User: The target is a ribonuclease P protein component from the Patescibacteria group.

Target sequence: MLPRLYRLKKKSDFNRLLKNGINSRYFNESLSIKFIGRIESQENSRFGFLVAKKYFKKATLRNKIRRKLRELIGQKLSLIKPGNDIVLIAKPGIENKKSIEIDKSLKIILEQAMLFKTQTK

Starting nanobody, numbered sequentially: DVQLVESGGGVVQPGGSLRLSCVASGYTSDFLSRGWYRQAPGKEREKVAHIYYDGETEYADSAKGRFTISRDESKNTVYLQMNSLRPEDTAAYYCRAVQADTVEIYWGQGTLVTVSS

Backbone model:
């Protein structure tokens, strides 16, 4: 599960990120991403999950997708850089993917965005 | 643990070409990404090129049009073809790899490229 301290809570923060975040050159078959660095870069990164009603008509399906993405991000929190507000955007077709496929897509998009922590040689 | 061994560095005249190789061993899964970085004396290490698991590539502006990243999966080798080399390309070049299952980042020891007349 994704702890509440790592969730993008305020609607205004979510909307600001969608409007002003670094544009998602980073996308794949299942996901796209927007993110923005915060001034206080020491604080935990915060995650939002956009699952649009336009593409996913049933609320139960949207909640299932959100829950899956929260679970996968929760497993990677120690590996992800602090100080960013991040929204993950579900693309049509994700509902037909296995968890391992979604996890790989998530890892790729986070790596493309350079959001994984640097390790010493 | 993953080990990365670079080769192909050397001294070359401006306008010349070099091909760098990076051979990986000790890995437990496919690589999420592999790439090349460089560091000139007194400067920070900077990205030159990445190749991702799905085959997508990405280049720094300074490398576009002159450098090509490629891979040979049968040899677990990533290449950087460097053409039209300039003195400002002089640097130590480092291979970087990210293992897909662990998301651990590994670096090679570097290979020196010197571009001078």
């Amino acid at each position: 599960m994704l702890p509440r301290l790592y969730r993008l809570k305020k609607k205004s923060d979510f909307n600001r990120l969608l409007k002003n975040g670094i544009n998602s050159r980073y996308f794949n078959e299942s996901l796209s991403i927007k993110f923005i660095g915060r001034i206080e870069s020491q604080e935990n990164s915060r995650f939002g999950f956009l699952v649009a009603k336009k593409y996913f008509k049933k609320a139960t399906l949207r909640n299932k997708i959100r829950r899956k993405l929260r679970e996968l991000i929760g497993q990677k929190l120690s590996l992800i850089k602090p100080g960013n507000d991040i929204v993950l955007i579900a693309k049509p077709g994700i509902e037909n993917k296995k968890s391992i496929e979604i996890d790989k897509s998530l890892k790729i998009i986070l790596e493309q965005a350079m959001l994984f922590k640097t390790q010493t040689k | 643990d993953v080990q990365l061994v670079e080769s192909g560095g050397g001294v070359v005249q401006p306008g010349g070409s070099l091909r760098l190789s990076c051979v990986a061993s000790g890995y437990t899964s496919d690589f999420l990404s592999r790439g090349w970085y460089r560091q000139a004396p007194g400067k920070e290490r900077e990205k030159v090129a990445h190749i991702y698991y799905d085959g997508e590539t990405e280049y720094a502006d300074s490398a576009k049009g002159r450098f090509t990243i490629s891979r040979d999966e049968s040899k677990n080798t990533v290449y950087l073809q460097m053409n039209s080399l300039r003195p400002e390309d002089t640097a130590a070049y480092y291979c970087r790899a990210v293992q897909a299952d662990t998301v651990e980042i590994y670096w090679g020891q570097g290979t020196l490229v010197t571009v001078s007349s």

All structures and binding changes here come from computational prediction, not laboratory measurement.

Does the nanobody mutant with H50→Y and V103→F lose affinity for the target?

Reply: Yes, predicted affinity falls sharply. In the parent sequence, H50 in CDR2 rests against target M114, and V103 in CDR3 sits among target L79, K107 and F116. The mutant has no reliable docked structure. Larger rings may crowd these sites, but neither mutation is tested alone.

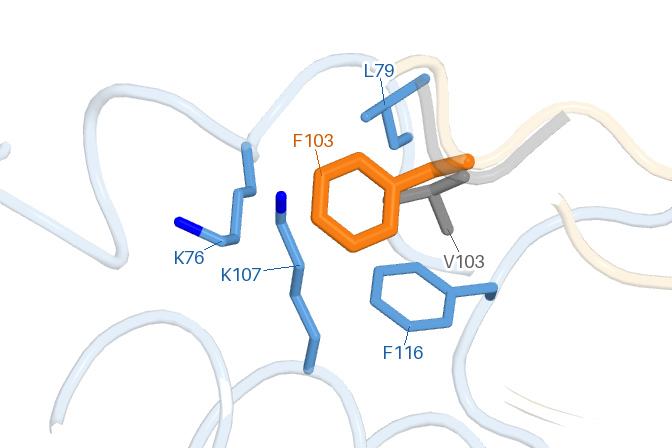
V103→F laid onto the parent's pose near target L79, K107 and F116, with the old side chain gray, the new one orange and target residues blue. The close-ups each come from a single predicted structure, whose polar contacts are dashed; the text goes by what most predictions agree on, which may be fewer bonds.

User: Should S33→V, Y52→E, D101→N and E104→P together be considered a gain-of-binding mutant?

Reply: No, it is predicted to lose much of its binding, and its placement is uncertain. Valine cannot make the hydrogen bond from S33 in CDR1 to target E111. Glutamate replaces a ring lying against target E111 and Q112, and might repel E111. Binder D101 and E104 only graze the target.

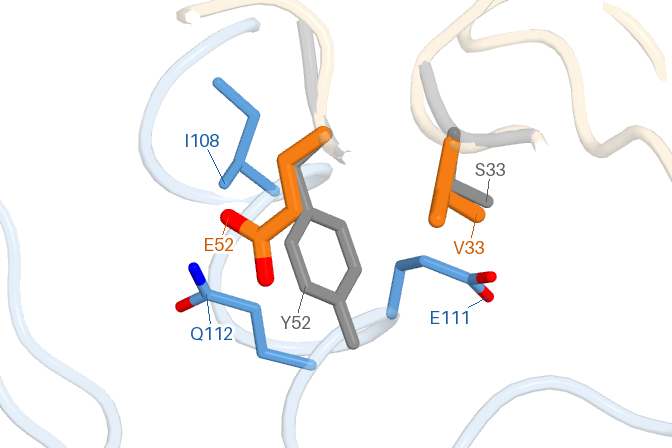
Y52→E and S33→V laid onto the parent's pose near target I108, E111 and Q112.

User: Is S33→T with A100→L expected to keep, gain or lose binding?

Reply: It is likely to keep about the same binding. Threonine retains a hydroxyl and the hydrogen bond to target E111. Binder L100 preserves the backbone hydrogen bond to target K107 and also reaches target K104, with no clear benefit. The parent sequence stays.

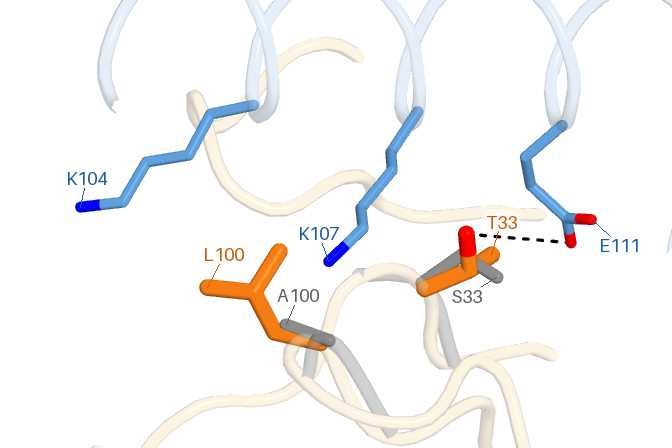
S33→T and A100→L with target K104, K107 and E111.

User: Does combining Y52→L, E58→V, V98→K and E104→T sacrifice binding strength?

Reply: Yes, predicted strength drops greatly, and no dependable pose emerges. Binder E58, V98 and E104 only brush target Y26, E111 and Q119, respectively. The main contact at stake is the Y52 ring against target E111 and Q112, although any of these mutations could contribute.

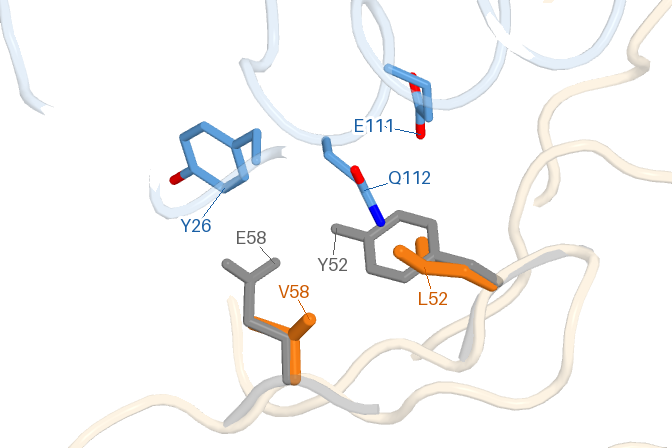
Y52→L and E58→V laid onto the parent's pose near target Y26, E111 and Q112.

User: Could V98→L with D101→G weaken the interaction?

Reply: Yes, it likely weakens it severely, leaving no trustworthy pose. Binder V98 and D101 make only glancing contact with target E111 and K107, so the contacts do not explain this. Glycine might loosen CDR3.

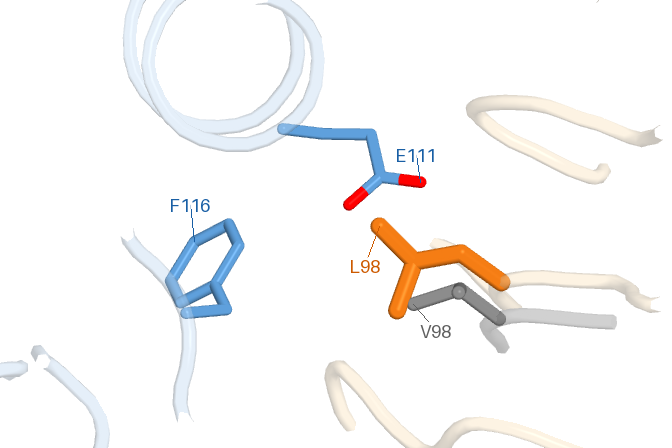
V98→L with target E111 and F116.

User: Does the mutant with L32→R and S33→T lose affinity?

Reply: Yes, the predicted loss is large, and the pose is unresolved. Binder L32 in CDR1 nestles against target K107, I108 and E111. Since S33→T was tolerated earlier, arginine is the likelier cause, putting a long, positive side chain beside a lysine and a hydrophobic isoleucine.

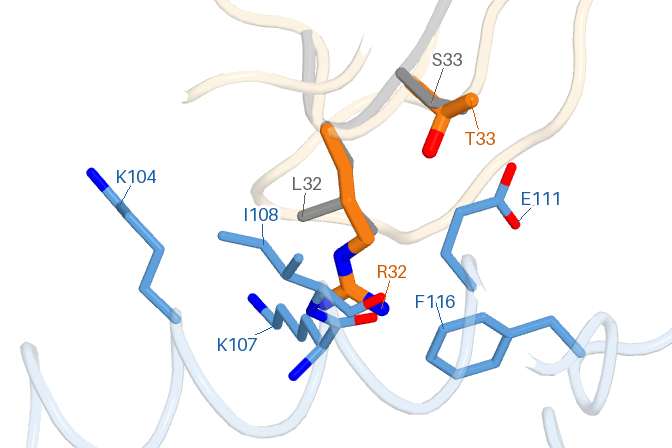
L32→R and S33→T laid onto the parent's pose near target K107, I108 and E111.

User: Do R34→M, Y52→F, E104→V and I105→V make a gain-of-binding mutant?

Reply: No, predicted binding is about unchanged, so the parent sequence stays. Binder F52 still covers target E111 and Q112, suggesting the tyrosine hydroxyl is dispensable. Position 34 has no stable contact either way. Binder V104 meets target Q119 and V105 forms a backbone hydrogen bond with it, but V103 loses target L79 and K107.

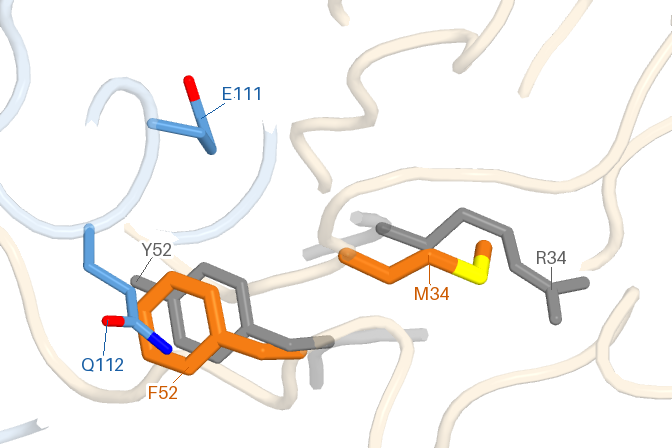
Y52→F and R34→M with target E111 and Q112.

User: Should V98→E with V103→S keep, gain or lose binding?

Reply: It is likely to lose a great deal, with no convincing pose. Glutamate would bring a negative charge near target E111, while serine gives up nonpolar surface against target L79, K107 and F116. Either could be responsible.

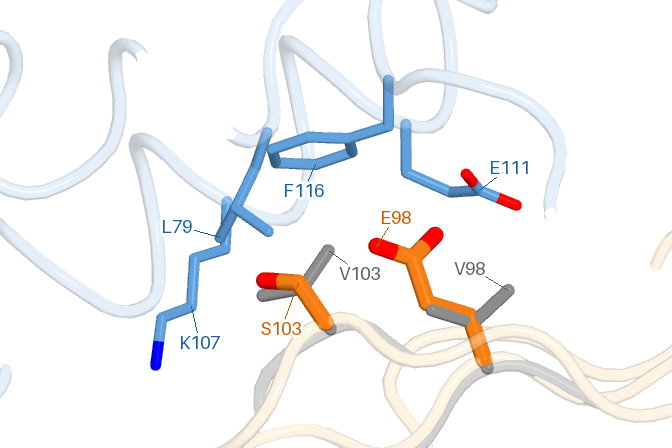
V103→S and V98→E laid onto the parent's pose near target L79, K107, E111 and F116.

User: Do Y52→F, E56→Q, V98→R and V103→L sacrifice binding strength?

Reply: No, predicted strength improves, and this becomes the parent sequence. Where valine only skimmed target E111, R98 forms a salt bridge with it, lies against target F116 and hydrogen-bonds to the target K117 backbone. Binder position 56, previously without lasting contact, now meets target Y26 and bonds to the target F27 backbone. Binder F52 and L103 keep their predecessors' partners. Arginine's reach and charge plausibly help, but its share is not isolated.

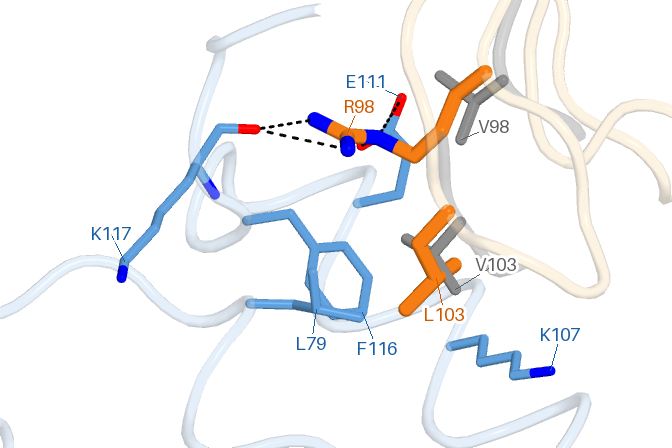
V103→L and V98→R with target L79, K107, E111, F116 and K117.

User: Could D54→N with E58→Q weaken the interaction?

Reply: That is unlikely; it is predicted to strengthen it, and both mutations join the parent sequence. Binder position 54 stays against target I108. Position 58 trades its hydrogen bond with target Y26 for one to the target Q112 backbone, and binder Q56 also bonds to Q112. Neutral amides can donate hydrogen bonds where carboxylates cannot, which may suit this surface.

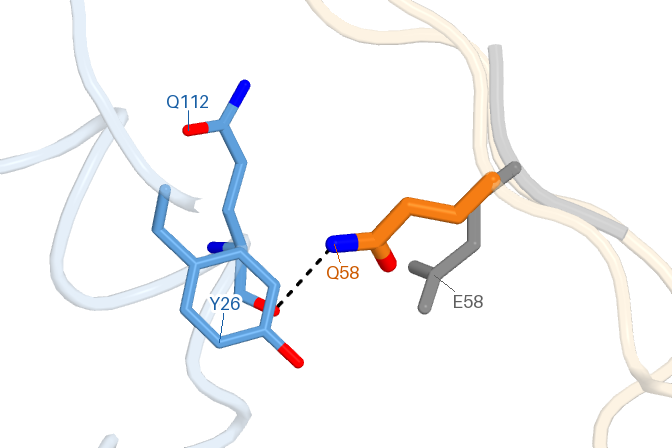
E58→Q with target Y26 and Q112.

User: Does the mutant with N54→M, Q58→S, R98→I and Y106→W lose affinity?

Reply: Yes, predicted affinity drops steeply, and no pose is well supported. Isoleucine cannot reproduce R98's salt bridge to target E111, and serine may be too short to replace Q58's bond to target Q112. Binder N54 touches target I108, while Y106 has no persistent partner. The individual costs are unknown.

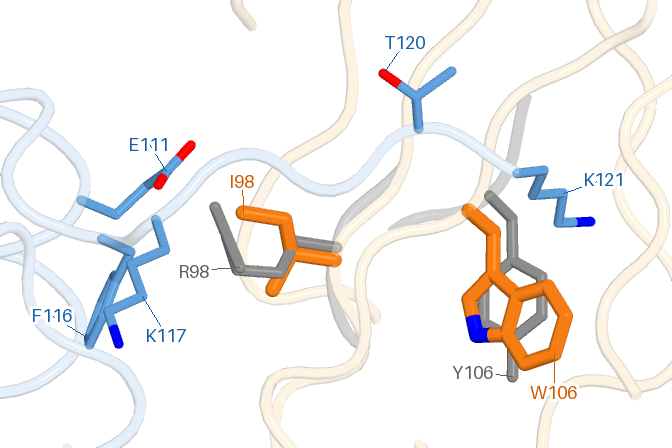
R98→I and Y106→W with target E111, F116, K117 and K121.

User: Should S33→T, F52→L, N54→L and Y106→L count as a gain-of-binding mutant?

Reply: No, it is predicted to lose binding, though less drastically. Binder L52 keeps target Q112 but loses E111, and L54 only grazes target I108. T33 keeps its hydrogen bond, and position 106 stays clear of the target. A new salt bridge from binder D30 to target K104 does not compensate. Leucine may cover less of the target helix than a ring does.

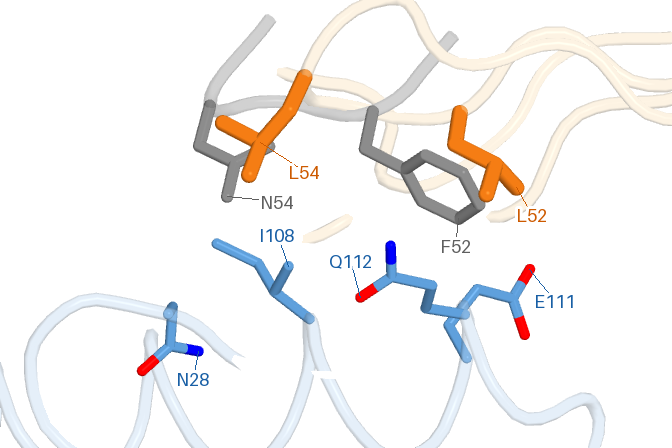
N54→L and F52→L with target I108, E111 and Q112.

User: Is the mutant with F52→Y, Q56→E, Q58→E and R98→V expected to keep, gain or lose binding?

Reply: It is likely to lose heavily. These reversions to the starting residues remove the binder's hydrogen bonds from 56 to the target F27 backbone and from 58 to the target Q112 backbone. Binder V98 hardly reaches target E111. Y52 keeps its contacts and adds target I108, so the lost polar interactions seem the likelier cause.

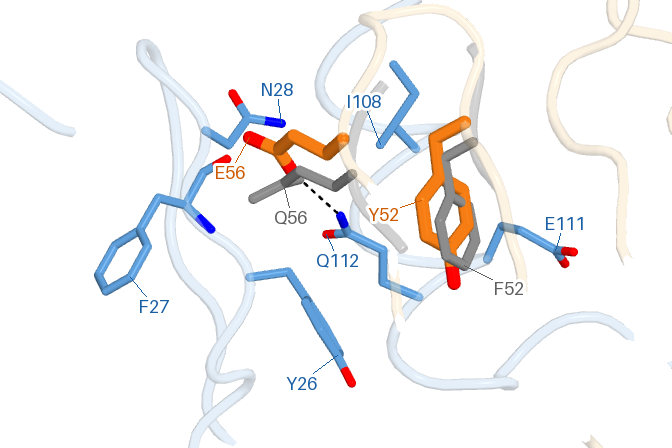
F52→Y and Q56→E with target Y26, F27, I108, E111 and Q112.

User: Does A100→L with I105→V sacrifice binding strength?

Reply: No, predicted strength improves, and both CDR3 mutations enter the parent sequence. Binder L100 keeps the backbone hydrogen bond to target K107, while position 105 exchanges contact with target T118 for light touches on Q119 and T120. These contacts do not explain the gain.

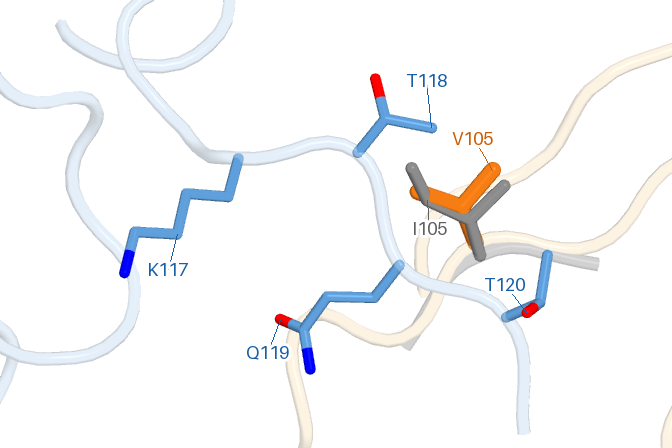
I105→V with target T118, Q119 and T120.

User: Could R96→G, R98→Q, E104→K and Y106→F weaken the interaction?

Reply: Yes, they likely weaken it greatly. Both binder arginines lose their salt bridges to target E111, probably the main cost. Binder F106 loses target K121, K104 stays peripheral, and H50 leaves target M114. New backbone hydrogen bonds from CDR3 to target Q119 do not make up for this.

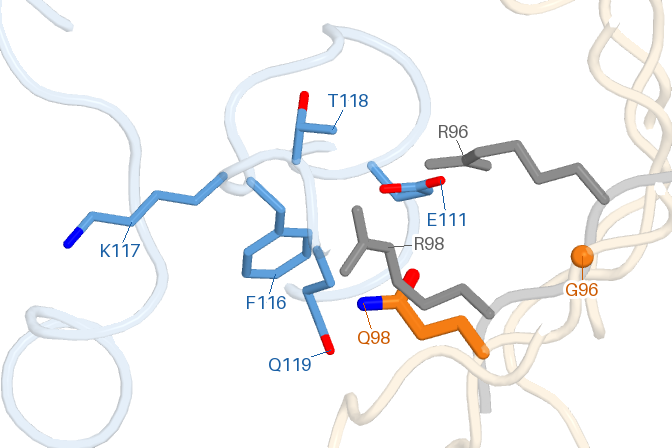
R98→Q and R96→G with target E111, F116, K117 and Q119.

User: Does the mutant with Y53→T, R96→Q, R98→N and L100→M lose affinity?

Reply: Yes, a large loss is predicted. Binder T53 still meets target I108, and M100 keeps the bond to target K107 while adding K104. However, Q96 scarcely reaches target E111, and N98 hydrogen-bonds to it but loses target F116 and K117. Neutral amides here seem poor substitutes for arginine.

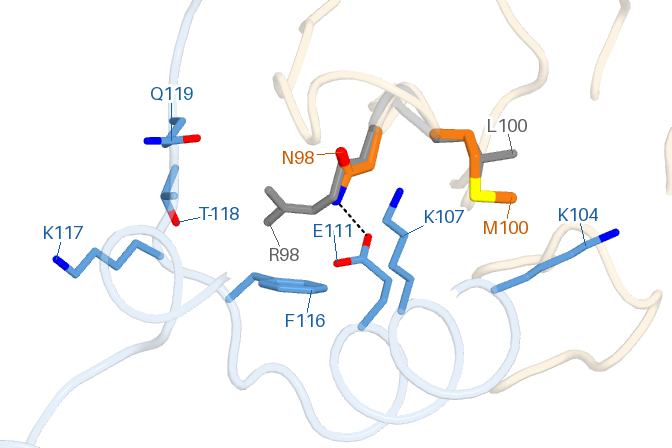
R98→N and L100→M with target K104, K107, E111, F116 and K117.

User: Is L32→F with Q56→T a gain-of-binding mutant?

Reply: No, predicted binding is far weaker. Binder F32 keeps target K107, I108 and E111, but the shorter T56 loses target Y26 and F27 and the hydrogen bond to Q112. Binder H50 also shifts from target M114 to E111, and N54 leaves target I108. Lost reach at 56, a nudge from the ring at 32, or both could be responsible.

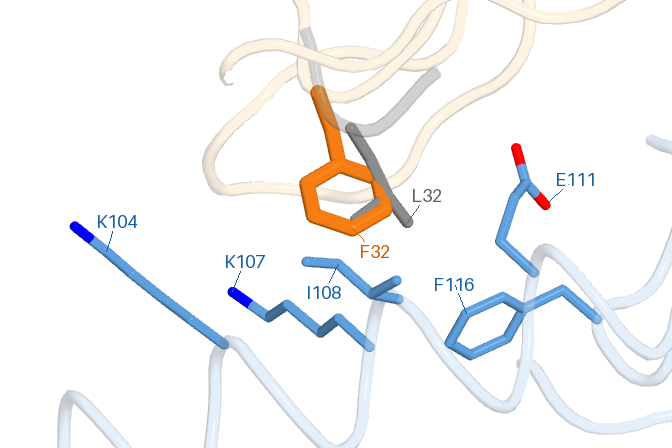
L32→F with target K107, I108 and E111.

User: Should S33→G, R96→W, L100→F and L103→F keep, gain or lose binding?

Reply: They are likely to lose much of it. Glycine drops the hydrogen bond to target E111, and tryptophan touches E111 without a salt bridge. Binder F100 lies against target K104 and K107 but loses its backbone bond, while F103 keeps leucine's partners. Added aromatic bulk apparently cannot replace the polar bonds.

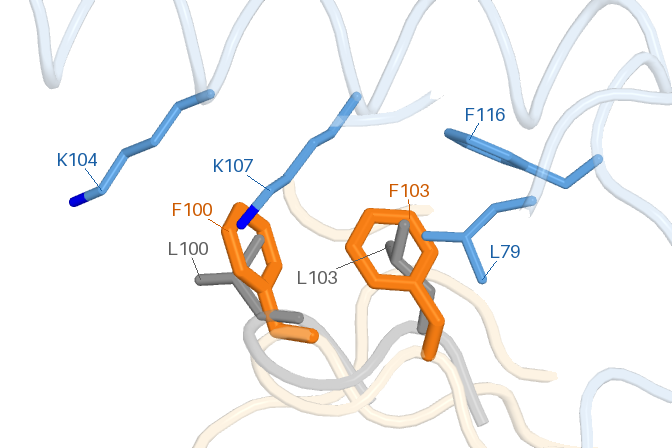
L103→F and L100→F with target L79, K104, K107 and F116.

User: Does Q58→E with R98→N sacrifice binding strength?

Reply: Yes, predicted strength falls markedly, even with binder R96 retained. Binder E58 still touches target Y26 but cannot donate a hydrogen bond to the target Q112 backbone. N98 bonds to target E111, yet gives up the salt bridge and target F116 and K117. Both mutations plausibly contribute.

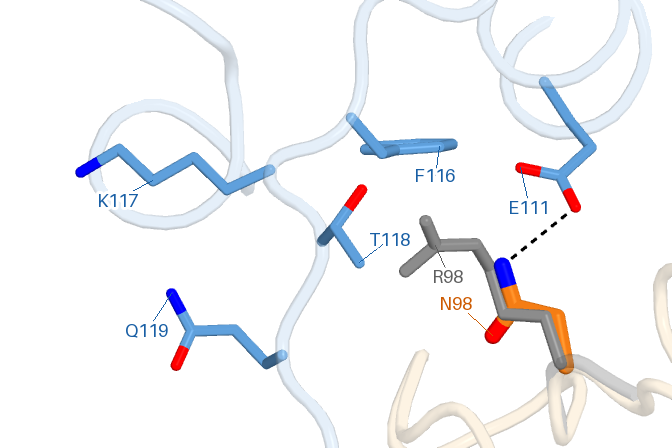
R98→N with target E111, F116 and K117.

User: Which design is best overall, and what does this target want from a binder?

Reply: The best carries Y52→F, D54→N, E56→Q, E58→Q, V98→R, A100→L, V103→L and I105→V. It is predicted to bind far better than the starting nanobody, with a confidently modelled interface.

Final sequence: DVQLVESGGGVVQPGGSLRLSCVASGYTSDFLSRGWYRQAPGKEREKVAHIFYNGQTQYADSAKGRFTISRDESKNTVYLQMNSLRPEDTAAYYCRARQLDTLEVYWGQGTLVTVSS

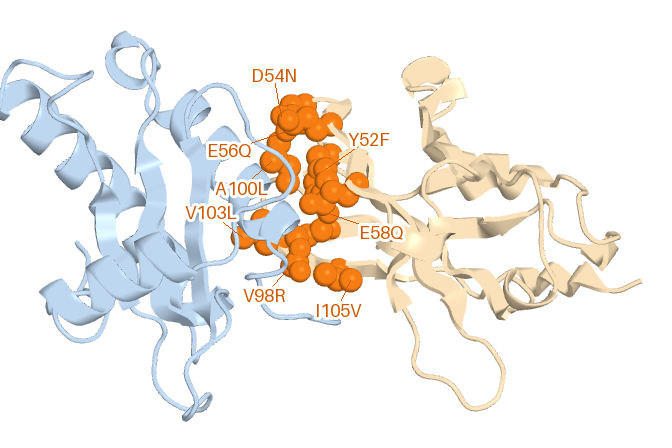
The whole final complex, with the target pale blue, the binder pale orange and side chains that differ from the start as orange spheres.

The predictions favor surrounding target E111, on its helix, with arginines at binder 96 and 98 and a small hydroxyl side chain at 33. Arginine at 98 also reaches target F116 and the K117 backbone. They favor leucine at binder 32 against target K107 and I108, an aromatic ring at 52 over target E111 and Q112, and a medium aliphatic residue at 103 beside target L79 and F116. Glutamines at binder 56 and 58 supply reach and hydrogen bonds toward target Y26, F27 and Q112, while binder H50 meets target M114 and the backbone at 100 holds target K107.

The predictions argue against removing either arginine, placing acids near target E111, putting a charge at binder 32, and shortening or acidifying the glutamines. Because the mutations come in groups, these preferences are inferences from combinations.